Client: Which surface of this bacteriophage protein from Pseudomonadota does my 73-residue minibinder cover?

The target is: MGFIKTDRLKDVLQSISGLVDKQVLVGIPDSTAGRKDEGAPLSNAEIGYIQENGAPEINLPARPHLVPGVAAAQPKTLPQLQKGVEAALDGDLDGAKRRMSMAGLAAQSSVRALINSGIGPALSDATLRNRARRGRKGAKEELASREAGQQPSTELAKPLVDTAQYRNSITYVLRKRK

The starting design is: MDFYDRHKLALSPLIYGKGKMSPEQKKEVKEALNDLKNYFLEIAEKLGGEEGKKTKERVYKVFSELFKIVEAQ

Structure prediction before any mutation:
Amino acid sequence: MGFIKTDRLKDVLQSISGLVDKQVLVGIPDSTAGRKDEGAPLSNAEIGYIQENGAPEINLPARPHLVPGVAAAQPKTLPQLQKGVEAALDGDLDGAKRRMSMAGLAAQSSVRALINSGIGPALSDATLRNRARRGRKGAKEELASREAGQQPSTELAKPLVDTAQYRNSITYVLRKRK
Amino acid sequence: MDFYDRHKLALSPLIYGKGKMSPEQKKEVKEALNDLKNYFLEIAEKLGGEEGKKTKERVYKVFSELFKIVEAQ
């Protein structure tokens, strides 16, 4: 029967259970209310769903960014999750939670970086004209490039990046595991 | 009952118990411990490398001690 402290066992079991109870989700919470765009009928969450999956009925192509961005983050997220496991085995629930948050932040950053890199397919001429009408210089330049016979590109007018409002709404949350 | 509540309830006799566990309680505690162990092992396996191996060894060590405590109840 060694000298096993009862409160130490309790701390370890509670930390293990607490870590497993939670999962990190990256996405757009509905609570990101108050888009500042005038006359914006869609929430950022609705925009994210439509863009991730596409809407073939209105000729909107899919532009996956949430799933691939989280997957690309694994070299940064897995070491943090492993440190979370170690903290839980030490009975340090707060440390375990902090490590899960660091993994979430890394995944959030990865998704935002993917959006900033220019997600294909390139914008349609119609979308570019709408952006140009709103004063977006990159859209005007891309239209001019296409009129000069160049191939469509995402560099001058990036999909999912108009006012940065959508990109900045992407965040992580810690939520109870189902 | 969700995953967290199920494991919290199942582990309560191990954490707070002052008497012996029934065979049914022992079974439920062992199942909860296995679920928790496998979750941690999955993370360690995905990480891989020397750090992954180190974490797997520690998971086995800690959970072996927990299973021994359950058997002694």

Consultant: It covers a largely hydrophobic face formed by two helical stretches of the target, one carrying Leu9, Leu13, Ile16 and Val20, the other Leu78, Leu81, Val85 and Leu89. Polar target residues such as Gln82, Glu86, Asp90 and Arg177 border it. All structures and outcomes here are computed, and none is measured. Each design is built on and compared with the best so far, which I call the template.

Client: Take Tyr39Glu + Phe40Trp, in the binder's second helix. Tyr39 touches target Val20 and hydrogen-bonds to Arg177, while Phe40 sits among target Ile16, Leu19, Val20, Val85, Ala88 and Leu89. What happens?

Consultant: This is a far poorer predicted binder, with no reliable placement on the target. Tryptophan may be too bulky for the space between the target's helices, and glutamate gives up an aromatic ring, but their effects cannot be separated.

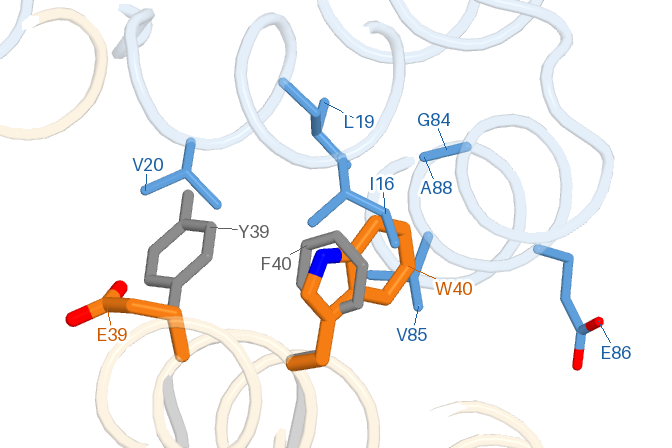
Tyr39Glu + Phe40Trp is laid onto the template's pose near target Ile16, Val20 and Val85, with old side chains gray, new ones orange and target residues blue. Throughout, dashed lines are the polar contacts of just the one model drawn; the description keeps to bonds found in a majority of the models.

Client: What about Ile43Met + Thr55Ser? In the second helix, Ile43 meets target Leu81, Gln82 and Val85. In the third, Thr55 hydrogen-bonds to target Gln82 and Glu86.

Consultant: The pair is strongly disfavored by the calculation, and no dependable complex emerges. Both substitutions keep the general polarity but remove branching near the backbone, so shape may matter at one or both positions.

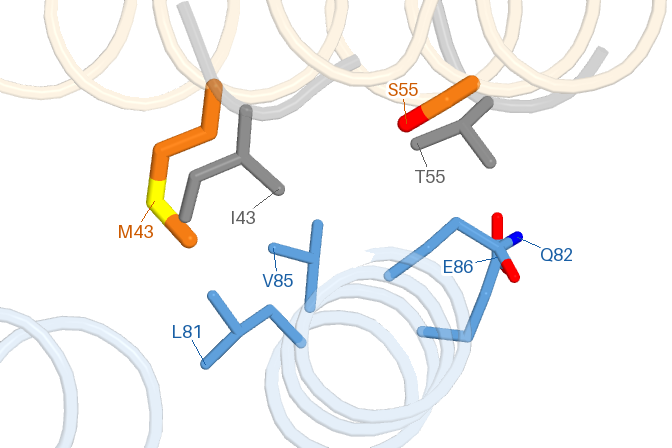
Ile43Met + Thr55Ser is shown with target Leu81, Gln82, Val85 and Glu86.

Client: And Phe3Leu, in the first helix, where the ring rests against target Val20 and Arg177?

Consultant: Predicted affinity is about the same, so the starting design remains the template. Leucine only grazes Arg177, and binder Arg58 loses a hydrogen bond to the backbone of target Glu86. Apparently neither that bond nor the ring contributes much.

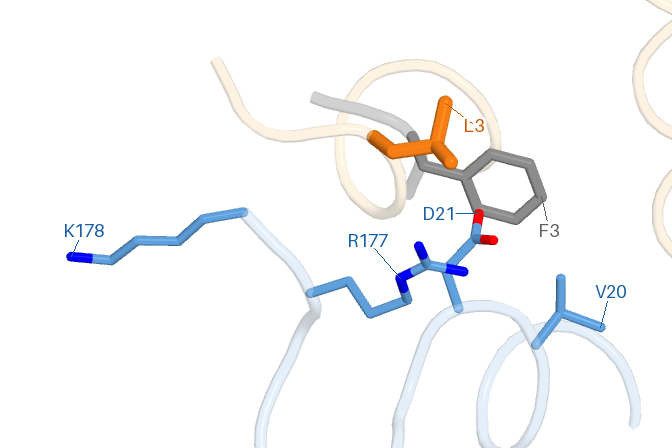
Phe3Leu appears beside target Val20, Asp21, Arg177 and Lys178.

Client: Glu51, in the binder's third helix, only brushes target Gln82. What does Glu51Lys do?

Consultant: The predicted effect is neutral, and the substitution is not kept. Lysine makes the same marginal contact, which probably explains why reversing the charge matters so little.

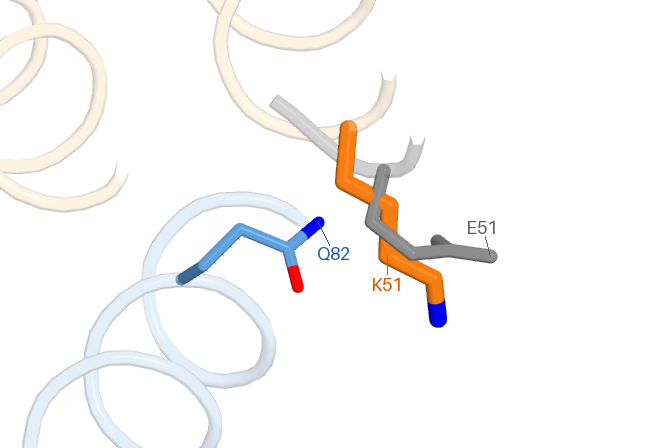
Glu51Lys is shown next to target Gln82.

Client: How does Leu47Ala + Ile69Met fare? Leu47, in the second helix, contacts target Leu78, Pro79 and Gln82. Ile69, in the third, contacts target Leu9.

Consultant: It is a better predicted binder and becomes the template. Ala47 still meets Leu78 and Gln82 but leaves Pro79, while Met69 reaches target Lys10 as well as Leu9. First-helix contacts also shift, with binder Tyr4 trading target Ser17 for Val20 and binder Ile15 gaining target Gln14. Alanine may relieve crowding, or the longer methionine may fit better, but neither can be credited alone.

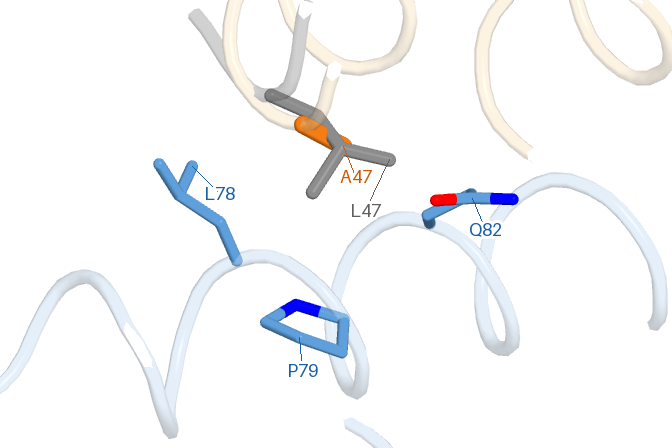
Leu47Ala is drawn with target Leu78, Pro79 and Gln82.

Client: What about Lys46Tyr? That second-helix lysine lies against target Leu78.

Consultant: Predicted affinity is much lower. Tyrosine still touches Leu78, but binder Ala47 loses that residue and binder Thr55 loses target Val85. A salt bridge does appear between binder Asp2 and target Arg177. The rigid ring may disturb neighboring packing that the flexible lysine allows.

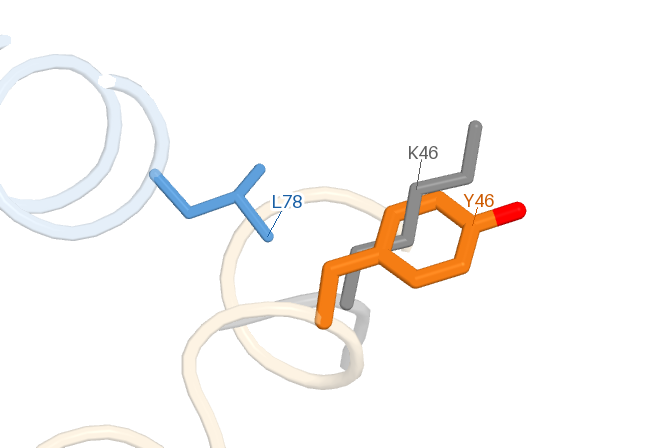
Lys46Tyr appears alongside target Leu78.

Client: Glu65, in the binder's third helix, touches target Leu9. How does Glu65Asp compare?

Consultant: The calculation has no real preference, so Glu65 stays. Aspartate keeps both the charge and the Leu9 contact, suggesting that the exact length is unimportant here.

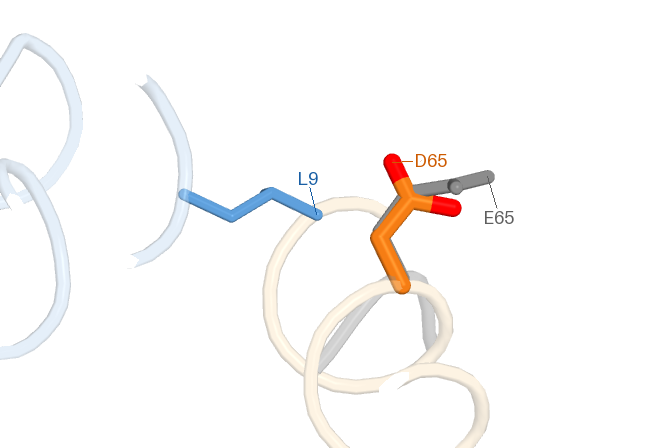
Glu65Asp is shown with target Leu9.

Client: And Leu36His, in the second helix? In the current template, Leu36 touches target Val20.

Consultant: It is strongly favored by the calculation, and His36 joins Ala47 and Met69 in the template. Histidine contacts both Ile16 and Val20 on the target. Elsewhere, binder Asp2 reaches target Lys178, and binder Asp5 forms a salt bridge with target Lys176, though it also nears the like-charged target Asp21. Binder Lys8 no longer sits close to Lys176. The flat, partly polar ring may seat the binder in a way that improves charge pairing along the first helix.

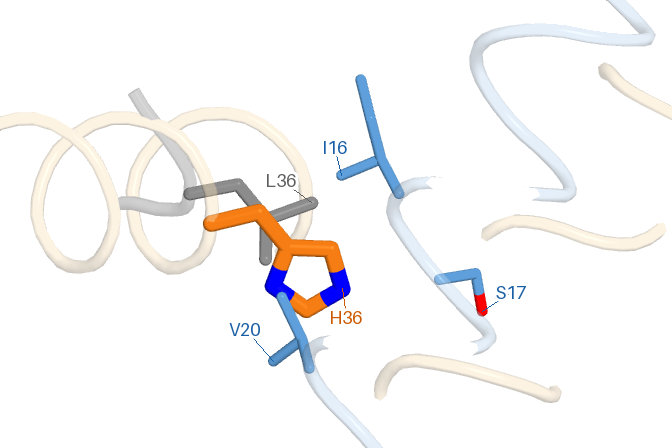
Leu36His is drawn beside target Ile16, Ser17 and Val20.

Client: What follows from Asp5Leu + His36Met? Asp5 sits by target Lys176 and Asp21, and His36 against target Ile16 and Val20.

Consultant: The predicted effect is negative. Leu5 finds no consistent partner, so the salt bridge goes. Met36 keeps Ile16 and Val20 and adds target Ser17, while binder Tyr4 and Ala47 lose target Val20 and Leu78, respectively. The cost could come from losing the charge pair, the ring or both, and a wider reach at position 36 does not rescue the design.

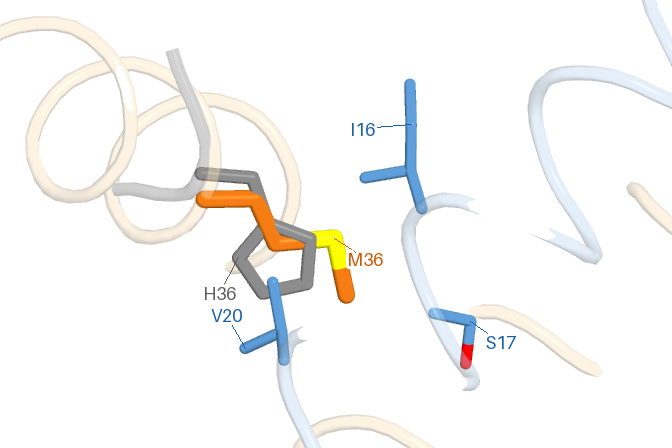
His36Met is shown with target Ile16, Ser17 and Val20.

Client: Consider Ile43Glu + Arg58Val. Ile43 lies against target Leu81, Gln82 and Val85. Arg58, in the third helix, forms salt bridges with target Glu86 and Asp90 and leans on Leu89.

Consultant: That gives a far poorer predicted binder, whose position on the target is uncertain. Glutamate would put a charge against hydrophobic side chains, and valine cannot form arginine's salt bridges. Either could account for the result.

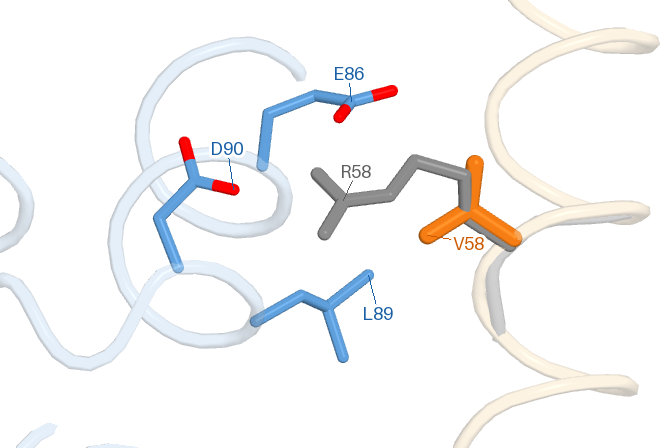
Arg58Val is overlaid on the template's pose, with target Glu86, Leu89 and Asp90.

Client: What does Ile15Ala do? This first-helix isoleucine contacts target Leu13 and Gln14.

Consultant: It leaves predicted affinity much lower. Alanine still touches Leu13 and makes a backbone hydrogen bond with Gln14, but binder Tyr16 loses its hydrogen bond to Gln14. Binder Asp2 and Asp5 also lose target Lys178 and Lys176, and new third-helix contacts do not compensate. Isoleucine's bulk probably helps position the whole first helix.

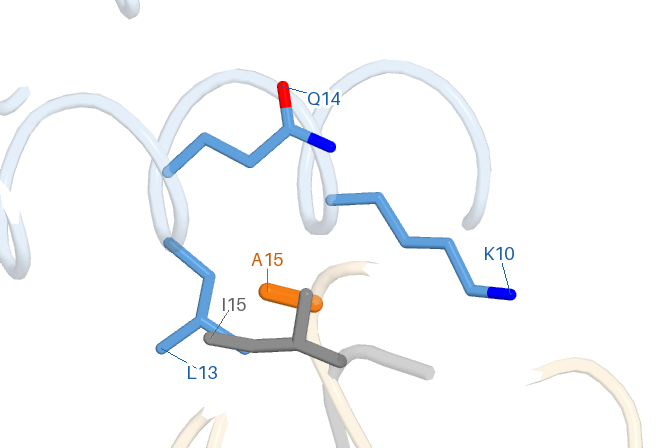
Ile15Ala appears with target Lys10, Leu13 and Gln14.

Client: How about Phe40Asn + Met69Glu? Phe40 spans the target's helices, from Ile16 and Val20 to Val85 and Leu89, and Met69 touches target Leu9 and Lys10.

Consultant: The calculation strongly disfavors it and settles on no trustworthy arrangement. A small, polar asparagine would probably leave the hydrophobic space underfilled, although the new charge near Leu9 may also contribute.

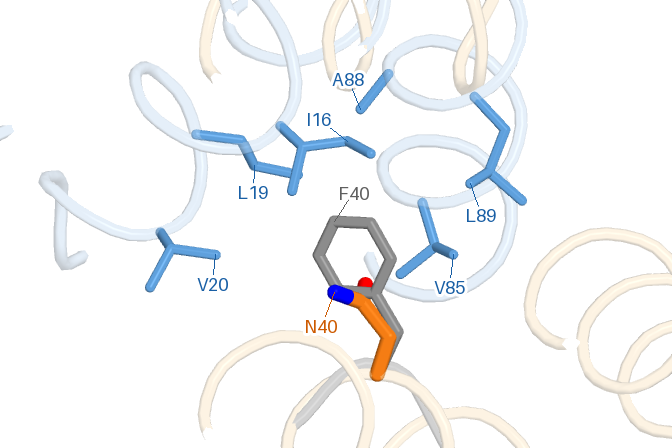
Phe40Asn is laid onto the template's pose among target Ile16, Leu19, Val20, Val85, Ala88 and Leu89.

Client: And Lys8Tyr + Ala47Val? In the first helix, Lys8 forms a salt bridge with target Asp21 while lying near target Lys22. Ala47 touches target Leu78 and Gln82.

Consultant: Here the predicted effect is large and negative. Tyr8 scarcely reaches Asp21, and Val47 keeps Gln82 but loses Leu78. Binder Tyr4 shifts off target Val20, and binder Leu11 off target Leu13. The missing salt bridge may be responsible, as may valine, whose branched side chain suits a helix less well than alanine.

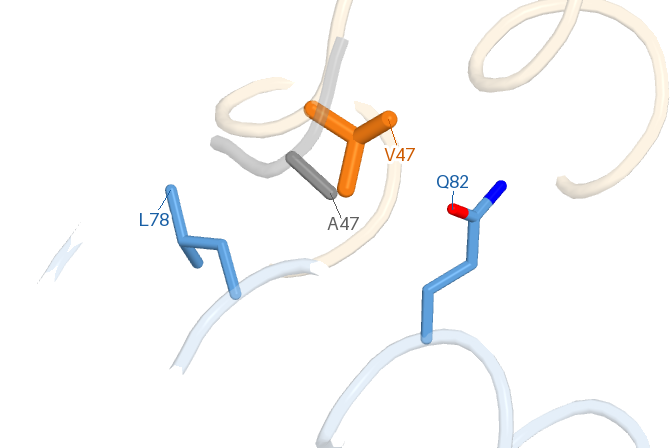
Ala47Val is drawn with target Leu78 and Gln82.

Client: What happens with Asp5Glu + Arg58Pro? Asp5 pairs with target Lys176, and Arg58 with target Glu86 and Asp90.

Consultant: Predicted affinity is far lower, and the complex is too uncertain to assign contacts. Proline is the likelier cause, since it removes the positive charge and tends to break helices, whereas Asp5Glu keeps its charge. No design tests either alone, however.

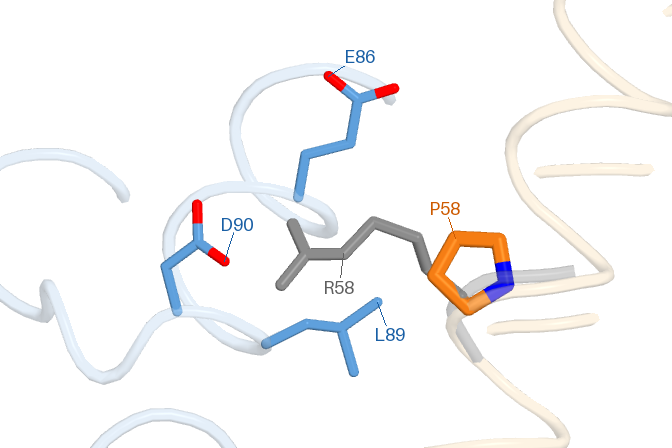
Arg58Pro is shown beside target Glu86, Leu89 and Asp90.

Client: And Ile43Asn + Arg58Val? Again, Ile43 meets target Leu81, Gln82 and Val85, and Arg58 meets target Glu86, Leu89 and Asp90.

Consultant: This too is a much poorer predicted binder, without a convincing bound position. Asparagine is neutral, so a charge at position 43 is not needed for such a loss. Both designs containing Arg58Val also make position 43 polar, leaving lost packing and lost salt bridges as competing explanations.

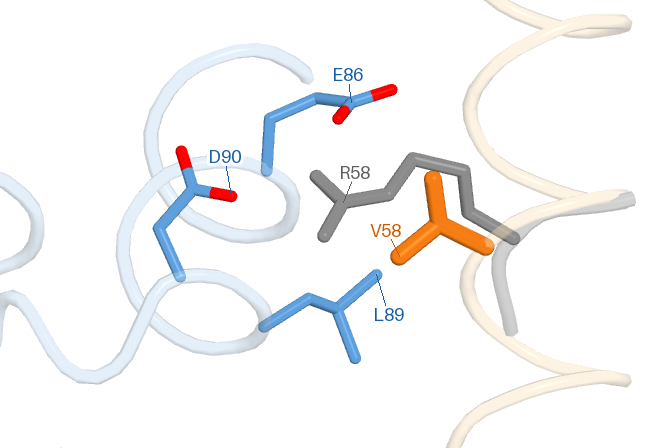
Arg58Val is superimposed on the template's pose near target Glu86, Leu89 and Asp90.

Client: Which design comes out best overall?

Consultant: The one carrying Leu36His + Leu47Ala + Ile69Met. It is a far better predicted binder than the starting design, and its interface is modelled with confidence.

Its sequence is: MDFYDRHKLALSPLIYGKGKMSPEQKKEVKEALNDHKNYFLEIAEKAGGEEGKKTKERVYKVFSELFKMVEAQ

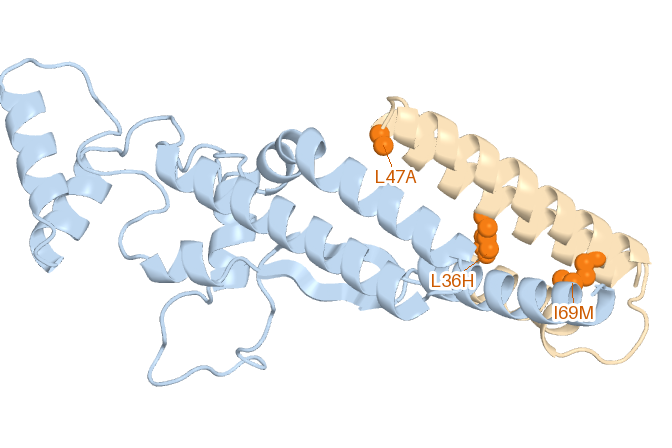
The whole final complex shows the target in pale blue and the binder in pale orange, with Leu36His, Leu47Ala and Ile69Met as orange spheres.

Client: So what does this target want from a binder?

Consultant: The predictions favor a closely fitted hydrophobic center, with binder Phe40 between the target's helices, Ile43 against target Leu81 and Val85, and Ile15 on target Leu13. Single substitutions give the clearest preferences: histidine over leucine at binder position 36, bulky isoleucine over alanine at 15, and flexible lysine over tyrosine at 46. A small Ala47 and a long Met69 are favored as a pair.

Around that center, the favored design has complementary polar groups. Binder Arg58 pairs with target Glu86 and Asp90, binder Asp5 with target Lys176, and binder Lys8 with target Asp21. Binder Tyr39 and Thr55 add hydrogen bonds, while positions 3, 51 and 65 tolerate the substitutions tried.

The predictions argue against polar residues at binder positions 40 and 43, tryptophan at 40, methionine at 43, and valine or proline at 58, though each of those warnings rests on paired substitutions.